Designing a minibinder against a WbuC family cupin

A tyrosine sits in a loop of our target, a bacterial cupin-fold metalloprotein of the WbuC family, offering both a ring to lean on and a hydroxyl for hydrogen bonding. The site around it is mostly loops, with a short stretch of strand.

Here is the target: MKLITFGMVDELIAKAGATSRLRINHNIHESLSDPVQRLFIAAWRSSYFRPHRHPEKSEFAIVIRGLFDVIFFDDDGVVTERISAGPGTDTFAMEIPAGRYHTWIPMAEQSVFFEVKAGPYDPAASLLFAPWSPAEGTAQVKEFQAWLHTARIGERIL

Here is our starting binder, a helical protein of 65 residues: MKMTPADKRRIFELFYKYMNEGKLSPAEEREADRLTRKYFGMSWREVAKLLDEIGLEEFAERYIN

This is the structural model for those sequences.
């Protein structure tokens, strides 16, 4: 039996703040091969989730702490939807369809979501990064991330 | 050198464990070091630092795909 407590979530947030990525996963499943992948993701406001799509698998997510904006894009990087999700909003959970480019923007200082998706997980094939997005750890991330924070439907990064 | 399917699976298992737990056992570290030197020309310590900085999916994109 695995019990997940609010104290463990607080610890996860603290750990995330100590990482260079300002986010951390806590996987409940034991391995890559588990048919039901389920995890918590804690992120600080400045954490960068590179825009990507999952070619074959939808993901179900519940925001349990803080606030995220989830942004959807078309193939050219034009924003098609922007959804605020969190305990303080009417939208606290969503399913992200397979094949849709999206990203998560932490809008509160500390935020956490829980995610469920079908396994197995293959790090080389389970997601496709958006080619117009800067790779994590590169200098271009800072300017791109600033744009993501204010990006509106119909806008595109140049 | 081409990465065998068995070695690729083992690399991802070790890296995934590291990302989830923050560490490997001493035996696992030696195994990871052997594999990372074989396929990437990097020590396990160098690879672990990259994983901390860019994550597993970006690492796979740059070094495995």
């Amino acid at each position: 039996m695995k019990l997940i407590t609010f104290g463990m979530v607080d610890e996860l947030i603290a750990k995330a703040g100590a990482t260079s990525r300002l986010r951390i996963n806590h996987n409940i499943h034991e391995s890559l091969s588990d048919p039901v992948q389920r995890l918590f993701i804690a992120a600080w406001r400045s954490s960068y989730f590179r825009p990507h799509r999952h070619p074959e698998k939808s993901e179900f997510a519940i925001v349990i702490r803080g606030l995220f904006d989830v942004i959807f894009f078309d193939d050219d990087g034009v924003v098609t939807e922007r959804i605020s999700a969190g305990p303080g909003t009417d939208t606290f959970a969503m399913e992200i369809p397979a094949g849709r480019y999206h990203t998560w923007i932490p809008m509160a200082e500390q935020s956490v979501f829980f995610e469920v998706k079908a396994g197995p997980y293959d790090p080389a094939a389970s997601l496709l990064f958006a080619p117009w997005s800067p790779a994590e750890g590169t200098a271009q991330v800072k300017e791109f991330q600033a744009w993501l924070h204010t990006a509106r439907i119909g806008e595109r990064i140049l | 050198m081409k990465m065998t399917p068995a070695d690729k699976r083992r690399i991802f298992e070790l890296f995934y464990k590291y990302m989830n737990e923050g560490k490997l056992s001493p035996a696992e570290e030696r195994e990871a070091d052997r594999l990372t030197r074989k396929y990437f020309g990097m020590s396990w310590r160098e690879v672990a630092k990259l994983l901390d900085e860019i994550g597993l999916e970006e690492f796979a994109e740059r070094y495995i795909n």

Every structure and outcome we discuss is computed, and none is measured. The binder's first helix lies against target Asn27, His29 and Leu32, while its fourth meets that tyrosine, Tyr121, along with Pro123, Phe129 and Arg50. Each design is made from the best so far, which we call the reference, and compared with it.

Do K8R, E53W, I54L and R62H give the target a stronger partner than our starting reference? No, the prediction is a far weaker one. In the reference, binder Arg62 hydrogen-bonds to the backbone of target Glu136, while the other three positions only graze the target. A shorter histidine may not reach that backbone, but the design cannot be placed reliably, and we cannot single out one mutation.

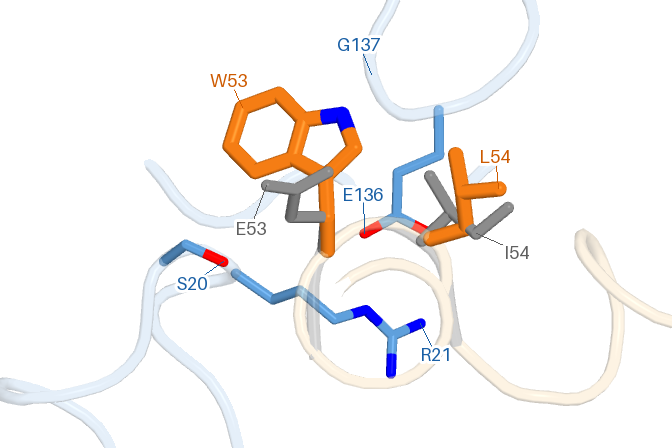
E53W and I54L overlaid on the reference pose near target Ser20, Arg21, Glu136 and Gly137, with old side chains gray, new ones orange and target residues blue. Only one of the repeated predictions is pictured each time, with dashes for its possible hydrogen bonds; the text follows the consensus of the predictions, so the two can differ.

Do L51P and D52N affect binding? They seem to: predicted binding weakens greatly. Binder Asp52 makes a backbone hydrogen bond with target Ser20, whereas Asn52 merely brushes target Arg21. Binder Leu56 gains target Tyr121, but binder Glu58 loses target Ala135. Proline lacks the amide hydrogen a helix relies on, so it may distort the third helix and displace its neighbor.

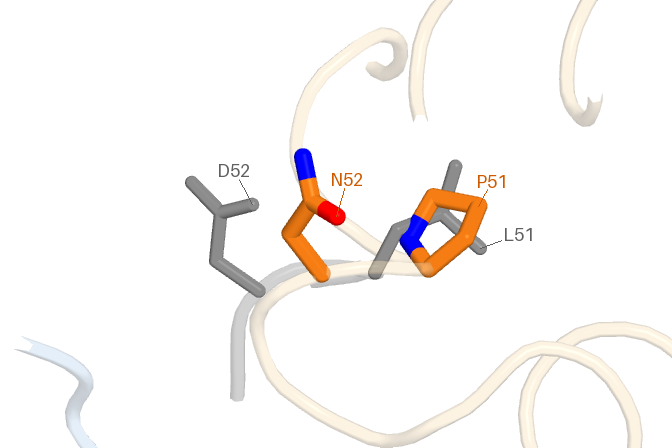
D52N and L51P on the binder.

Is the design with L51Y and E58L worse at binding than the reference? Yes, it is predicted to be far worse. Binder Glu58 forms a salt bridge with target Arg50 and rests against Phe129 and Ala135, while binder Leu51 hardly meets the target. No dependable pose emerges, but leucine cannot pair with a positive charge, which is a plausible cause.

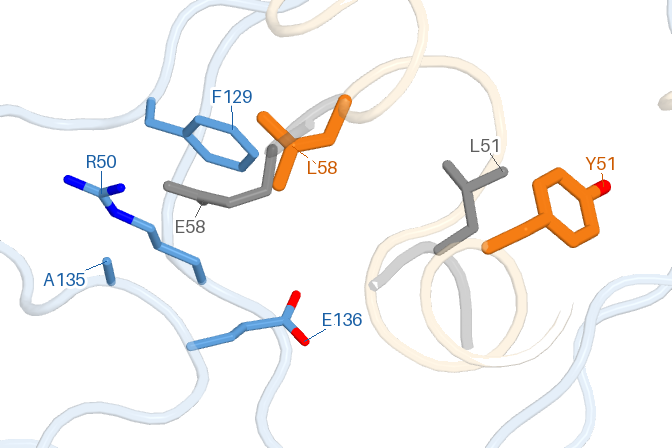
E58L and L51Y with target Arg50, Phe129, Ala135 and Glu136.

How does predicted affinity change with E13K and N20L? It falls steeply, and the binder's placement becomes uncertain. In the reference, binder Asn20 lies against target Asn27, and binder Glu13 skims target Leu32. Leucine may suit that polar neighbor poorly, or the charge reversal may unsettle the first helix.

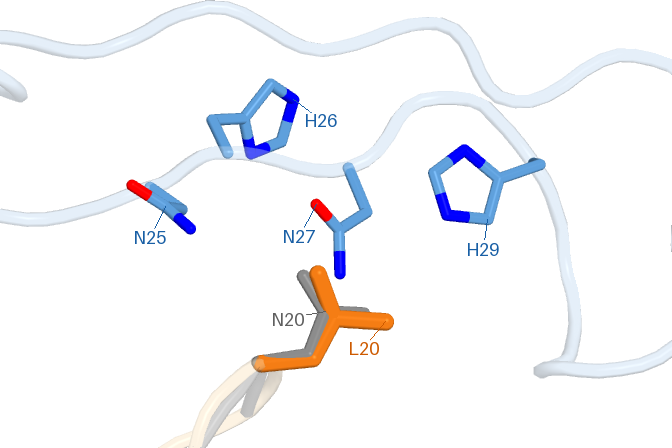
N20L overlaid on the reference pose near target Asn25, His26, Asn27 and His29.

Could E13T and E57P cost the binder some grip? Yes, the modelled grip loosens. Binder Thr13 skims target Leu32 just as glutamate does. Binder Pro57 keeps contact with target Leu127 and Phe129, but gives up the glutamate's hydrogen bond and packing with Tyr121. Losing the tyrosine is the likeliest explanation.

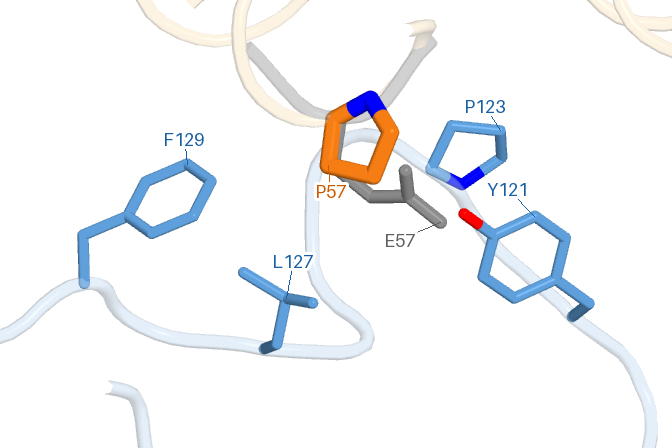
E57P with target Tyr121, Pro123, Leu127 and Phe129.

Do L51E and E57W give the target a stronger partner? No, we expect a much weaker one, with no trustworthy pose. Binder position 51 is peripheral, but Glu57 fits among target Tyr121, Leu127 and Phe129. Tryptophan may be too bulky there, and it cannot accept a hydrogen bond as a carboxylate does. The starting design remains our reference.

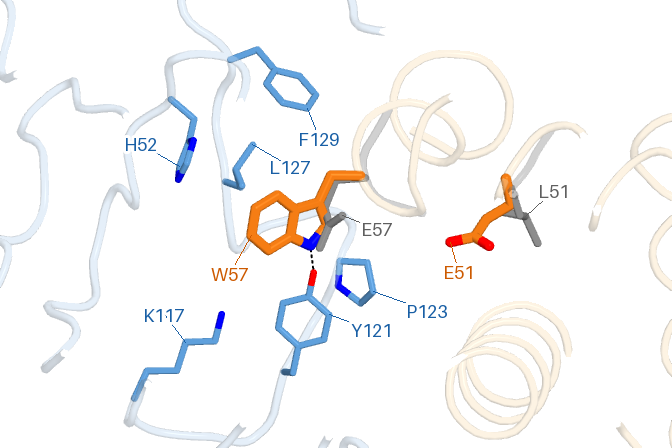
E57W and L51E with target residues including Tyr121, Pro123, Leu127 and Phe129.

Do Y16Q, D52R, L56I and E61H affect binding? They seem to: predicted binding improves, and all four enter the reference. Binder Gln16 keeps the hydrogen bond to target Asn27 and the contact with Leu32, but lets go of His29, Ser31 and Tyr121. Binder Arg52, Ile56 and His61 retain their predecessors' target partners, Ser20, Pro123 and Phe129 respectively. Elsewhere, binder Lys8 gains a salt bridge with target Asp122, and binder Glu57 trades target Leu127 for Pro123. Shedding negative charge may suit a site bearing Asp122 and Glu136, though no single mutation can take the credit.

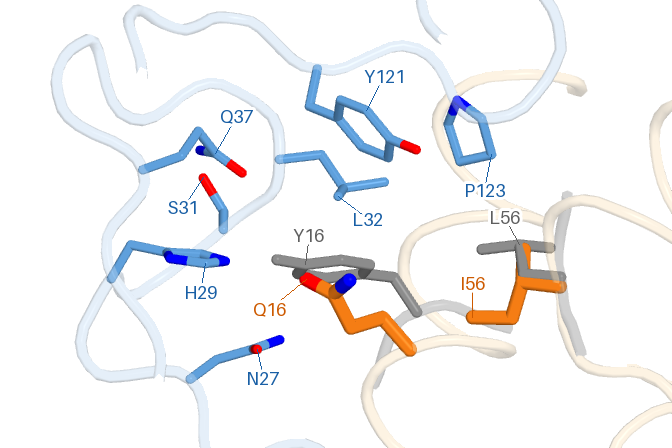
Y16Q and L56I with target residues including Asn27, His29, Leu32, Tyr121 and Pro123.

Is the design with I54D and H61E worse at binding than this new reference? Yes, far worse by prediction, and it finds no settled position. Binder His61 leans on target Phe129, while binder Ile54 lies at the edge of target Arg21, Glu136 and Gly137. Both mutations add negative charge, and an aspartate near target Glu136 might be repelled.

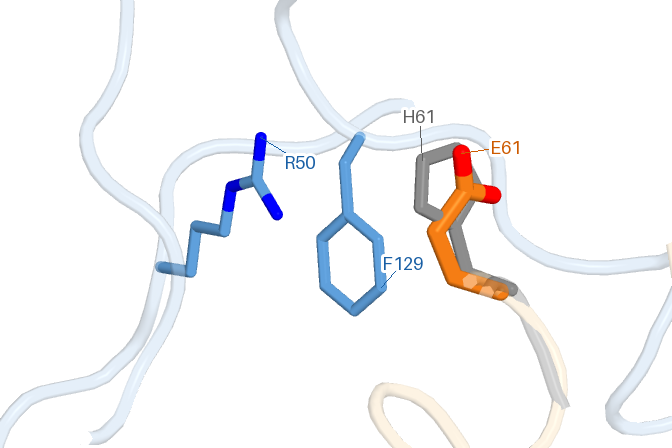
H61E overlaid on the reference pose near target Arg50 and Phe129.

What happens to predicted affinity with R52N and E58R? It drops sharply. We have no reliable pose to tell us whether binder position 52 keeps its backbone bond to target Ser20. At binder position 58, however, a positive side chain replaces the acid paired with target Arg50, probably turning attraction into repulsion.

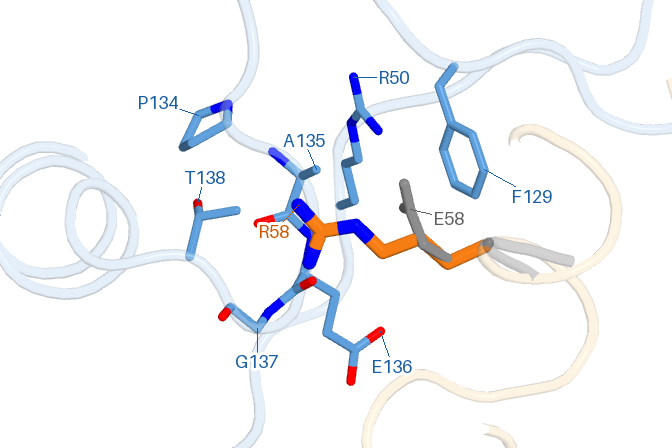
E58R overlaid on the reference pose near target residues including Arg50, Phe129, Ala135 and Glu136.

Could R52Y, I54F, E58W and N65Q cost the binder some grip? Yes, the predicted grip loosens greatly, leaving no clear arrangement. Three aromatic side chains may crowd the target around Ser20, Arg21 and Glu136, and tryptophan cannot supply the salt bridge to Arg50. Binder Asn65, which bonds to the backbone of target Ala124 in the starting design, changes too, so the cause stays open.

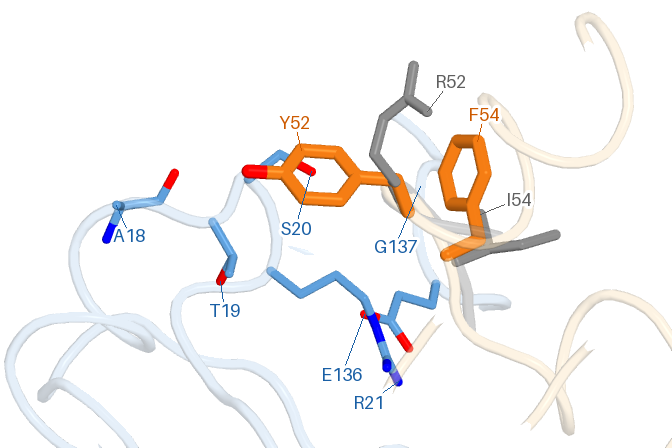
R52Y and I54F overlaid on the reference pose near target residues including Ser20, Arg21, Glu136 and Gly137.

Do K8R and E58V give the target a stronger partner? No, the computed result is a far weaker one. Binder Arg8 preserves the salt bridge to target Asp122. Binder Val58 still touches target Phe129 but loses Arg50 and Ala135, which again points to the missing acid. Binder His61 picks up contacts with target Ala124 and Leu127, yet binder Arg52 parts from target Ser20, and binder Glu57 from target Phe129.

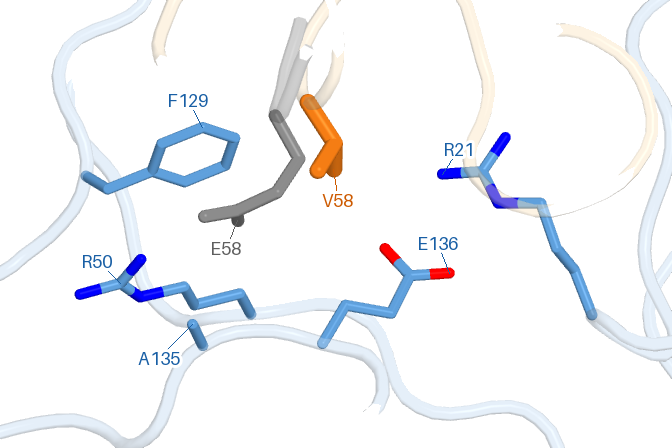
E58V with target Arg21, Arg50, Phe129, Ala135 and Glu136.

Do K8R and F40L affect binding? They seem to: modelled binding improves, and both join the reference. Binder Arg8 pairs with target Asp122 as lysine does, and binder position 40, in the second helix, has no lasting target contact either way. Binder Glu58 and His61 gain hydrogen bonds to the target backbone at Glu136 and Ala124 respectively. Binder Glu13 settles against target Leu32, while binder Phe12 leaves target Ala124. Either mutation might adjust how the helices sit. Since K8R is tolerated here, E58V looks like the main problem in the previous design.

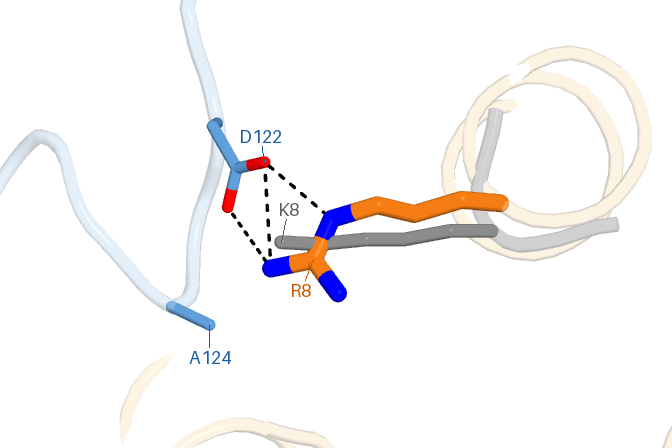
K8R with target Asp122 and Ala124.

Is the design with R8K and M19F worse at binding? Yes, it is predicted to be worse. Binder Lys8 keeps the bridge to target Asp122, and binder Phe19 grazes target Ile24, where methionine also grazes Arg21. Binder Phe12 and Asn20 even gain packing on target Ala124 and Asn27 respectively, so the contacts do not explain the decline.

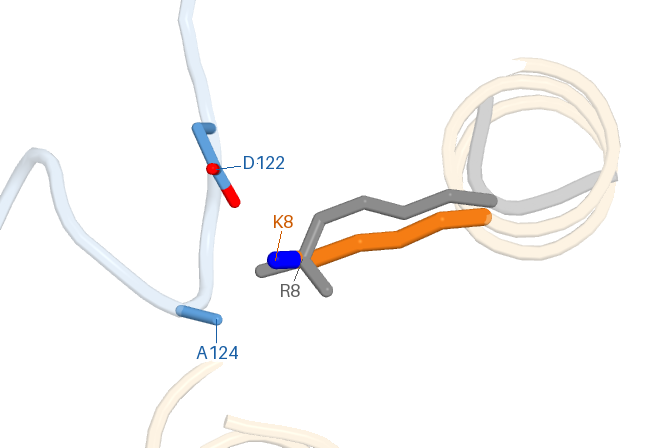
R8K with target Asp122 and Ala124.

How does predicted affinity respond to E13A and H61E? It falls a long way, and no convincing pose remains. In the reference, binder His61 hydrogen-bonds to the backbones of target Ala124 and Leu127 and nestles against Ala124, Leu128 and Phe129. Histidine can donate a hydrogen bond to a backbone carbonyl, which charged glutamate cannot. Alanine at binder position 13 may also fall short of target Leu32.

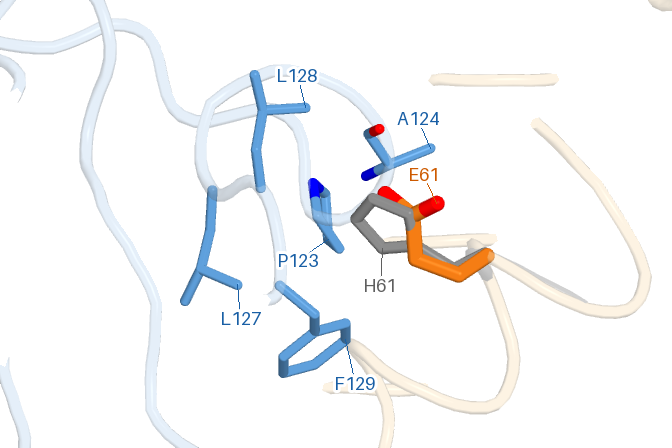
H61E overlaid on the reference pose near target Pro123, Ala124, Leu127, Leu128 and Phe129.

Could F12L and H61E cost the binder some grip? Yes, the computed grip is much looser, again without a dependable placement. Binder Phe12 spans target Leu32 and Pro123, which a smaller leucine may not manage. Every design that restores binder Glu61 fares badly, suggesting that the target loop around Ala124 prefers histidine, although that mutation never comes alone.

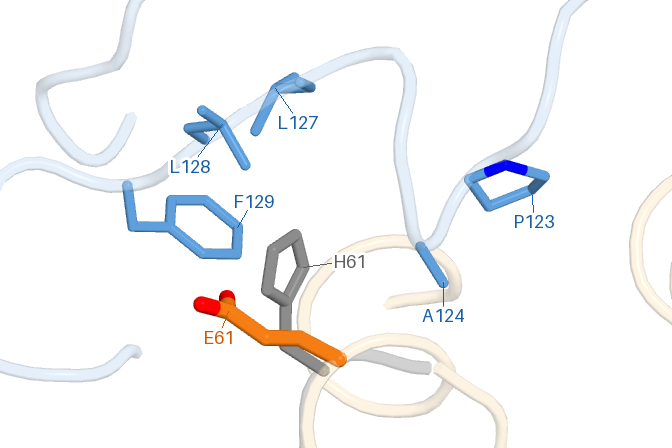
H61E set on the reference pose beside target Pro123, Ala124, Leu127, Leu128 and Phe129.

Do R8Q and E58K give the target a stronger partner? No, the prediction is a far weaker one that cannot be positioned with confidence. Both mutations replace salt-bridging residues. Neutral glutamine offers target Asp122 no countercharge, and lysine would face the like charge of target Arg50, so we can infer a poorer electrostatic match.

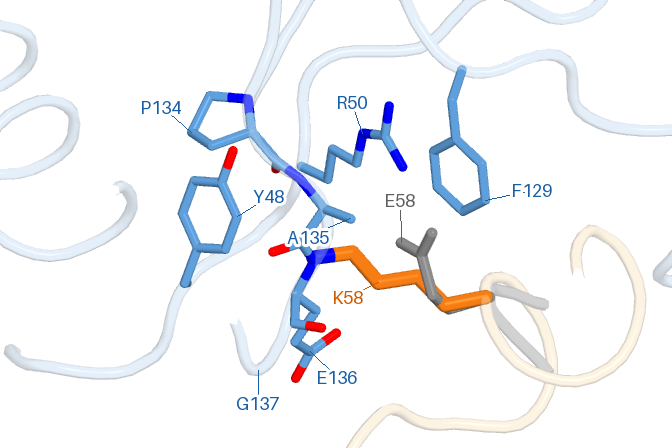
E58K overlaid on the reference pose near target residues including Tyr48, Arg50, Phe129 and Glu136.

Do F12P, I54V, E57S and E58R affect binding? They seem to: predicted binding weakens severely, and the pose is unresolved. Proline may kink the first helix while removing the ring that covers target Pro123. Serine is probably too short to reach target Tyr121, and arginine would oppose target Arg50. Binder position 54 has only marginal contact, but we cannot apportion the damage.

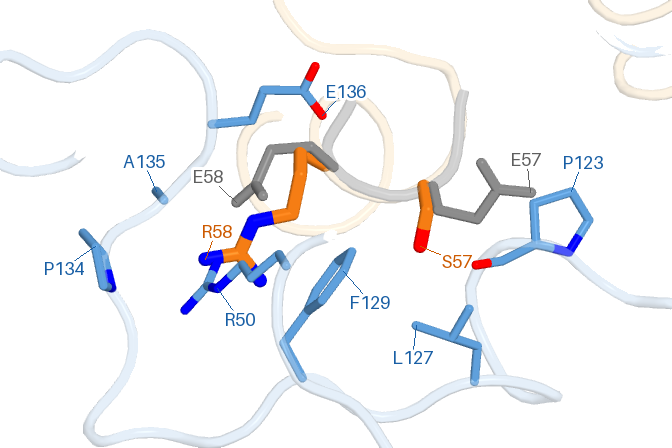
E58R and E57S overlaid on the reference pose near target residues including Arg50, Pro123, Leu127 and Phe129.

Is the design with M19Q and T36S worse at binding? No, it is predicted to be better, and both mutations are kept. Binder Gln19, like methionine, only brushes target Arg21 and Ile24, and binder position 36 has no persistent target contact before or after. Binder Phe12 exchanges target Leu32 for Asp122, and binder Glu57 regains target Leu127. The benefit may be indirect, since contacts at the mutated positions do not account for it.

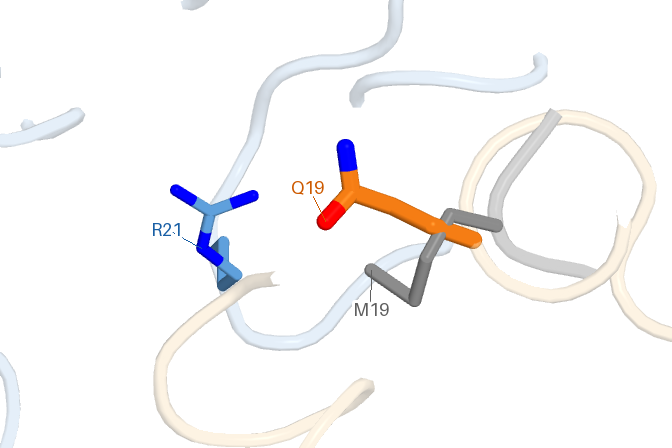
M19Q with target Arg21.

This last design is the best overall, and is predicted to bind far better than the start. It carries K8R, Y16Q, M19Q, T36S, F40L, D52R, L56I and E61H.

Here is its sequence: MKMTPADRRRIFELFQKYQNEGKLSPAEEREADRLSRKYLGMSWREVAKLLREIGIEEFAHRYIN

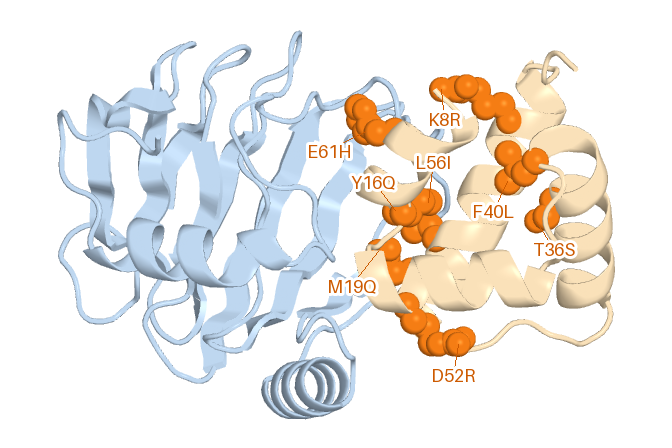
The final complex, with the target pale blue, the binder pale orange and side chains that differ from the start as orange spheres.

So what does this target want? The predictions favor a fourth helix that combines polar bonds with close packing. The best-supported choice is glutamate at binder position 58, pairing with target Arg50 and bonding to the backbone of Glu136. They also favor glutamate at binder position 57 for target Tyr121, and histidine at binder position 61 for the backbones of target Ala124 and Leu127. All three rest on target Phe129. Around them, nonpolar binder Ile56 and Ala60 cover target Pro123, and binder Arg62 reaches the backbone of target Glu136.

On the first helix, the favored design offers positive Arg8 to target Asp122, aromatic Phe12 to target Pro123 and polar Gln16 to target Asn27, with binder Glu13 and Asn20 lying against target Leu32 and Asn25. In the third helix, either aspartate or arginine at binder position 52 supports the backbone bond to target Ser20.

Because mutations always come in groups here, each preference is an inference. With that caution, the predictions argue against replacing binder Glu58, returning an acid to position 61, putting proline or great bulk at position 57, and introducing proline into the helices that meet the target.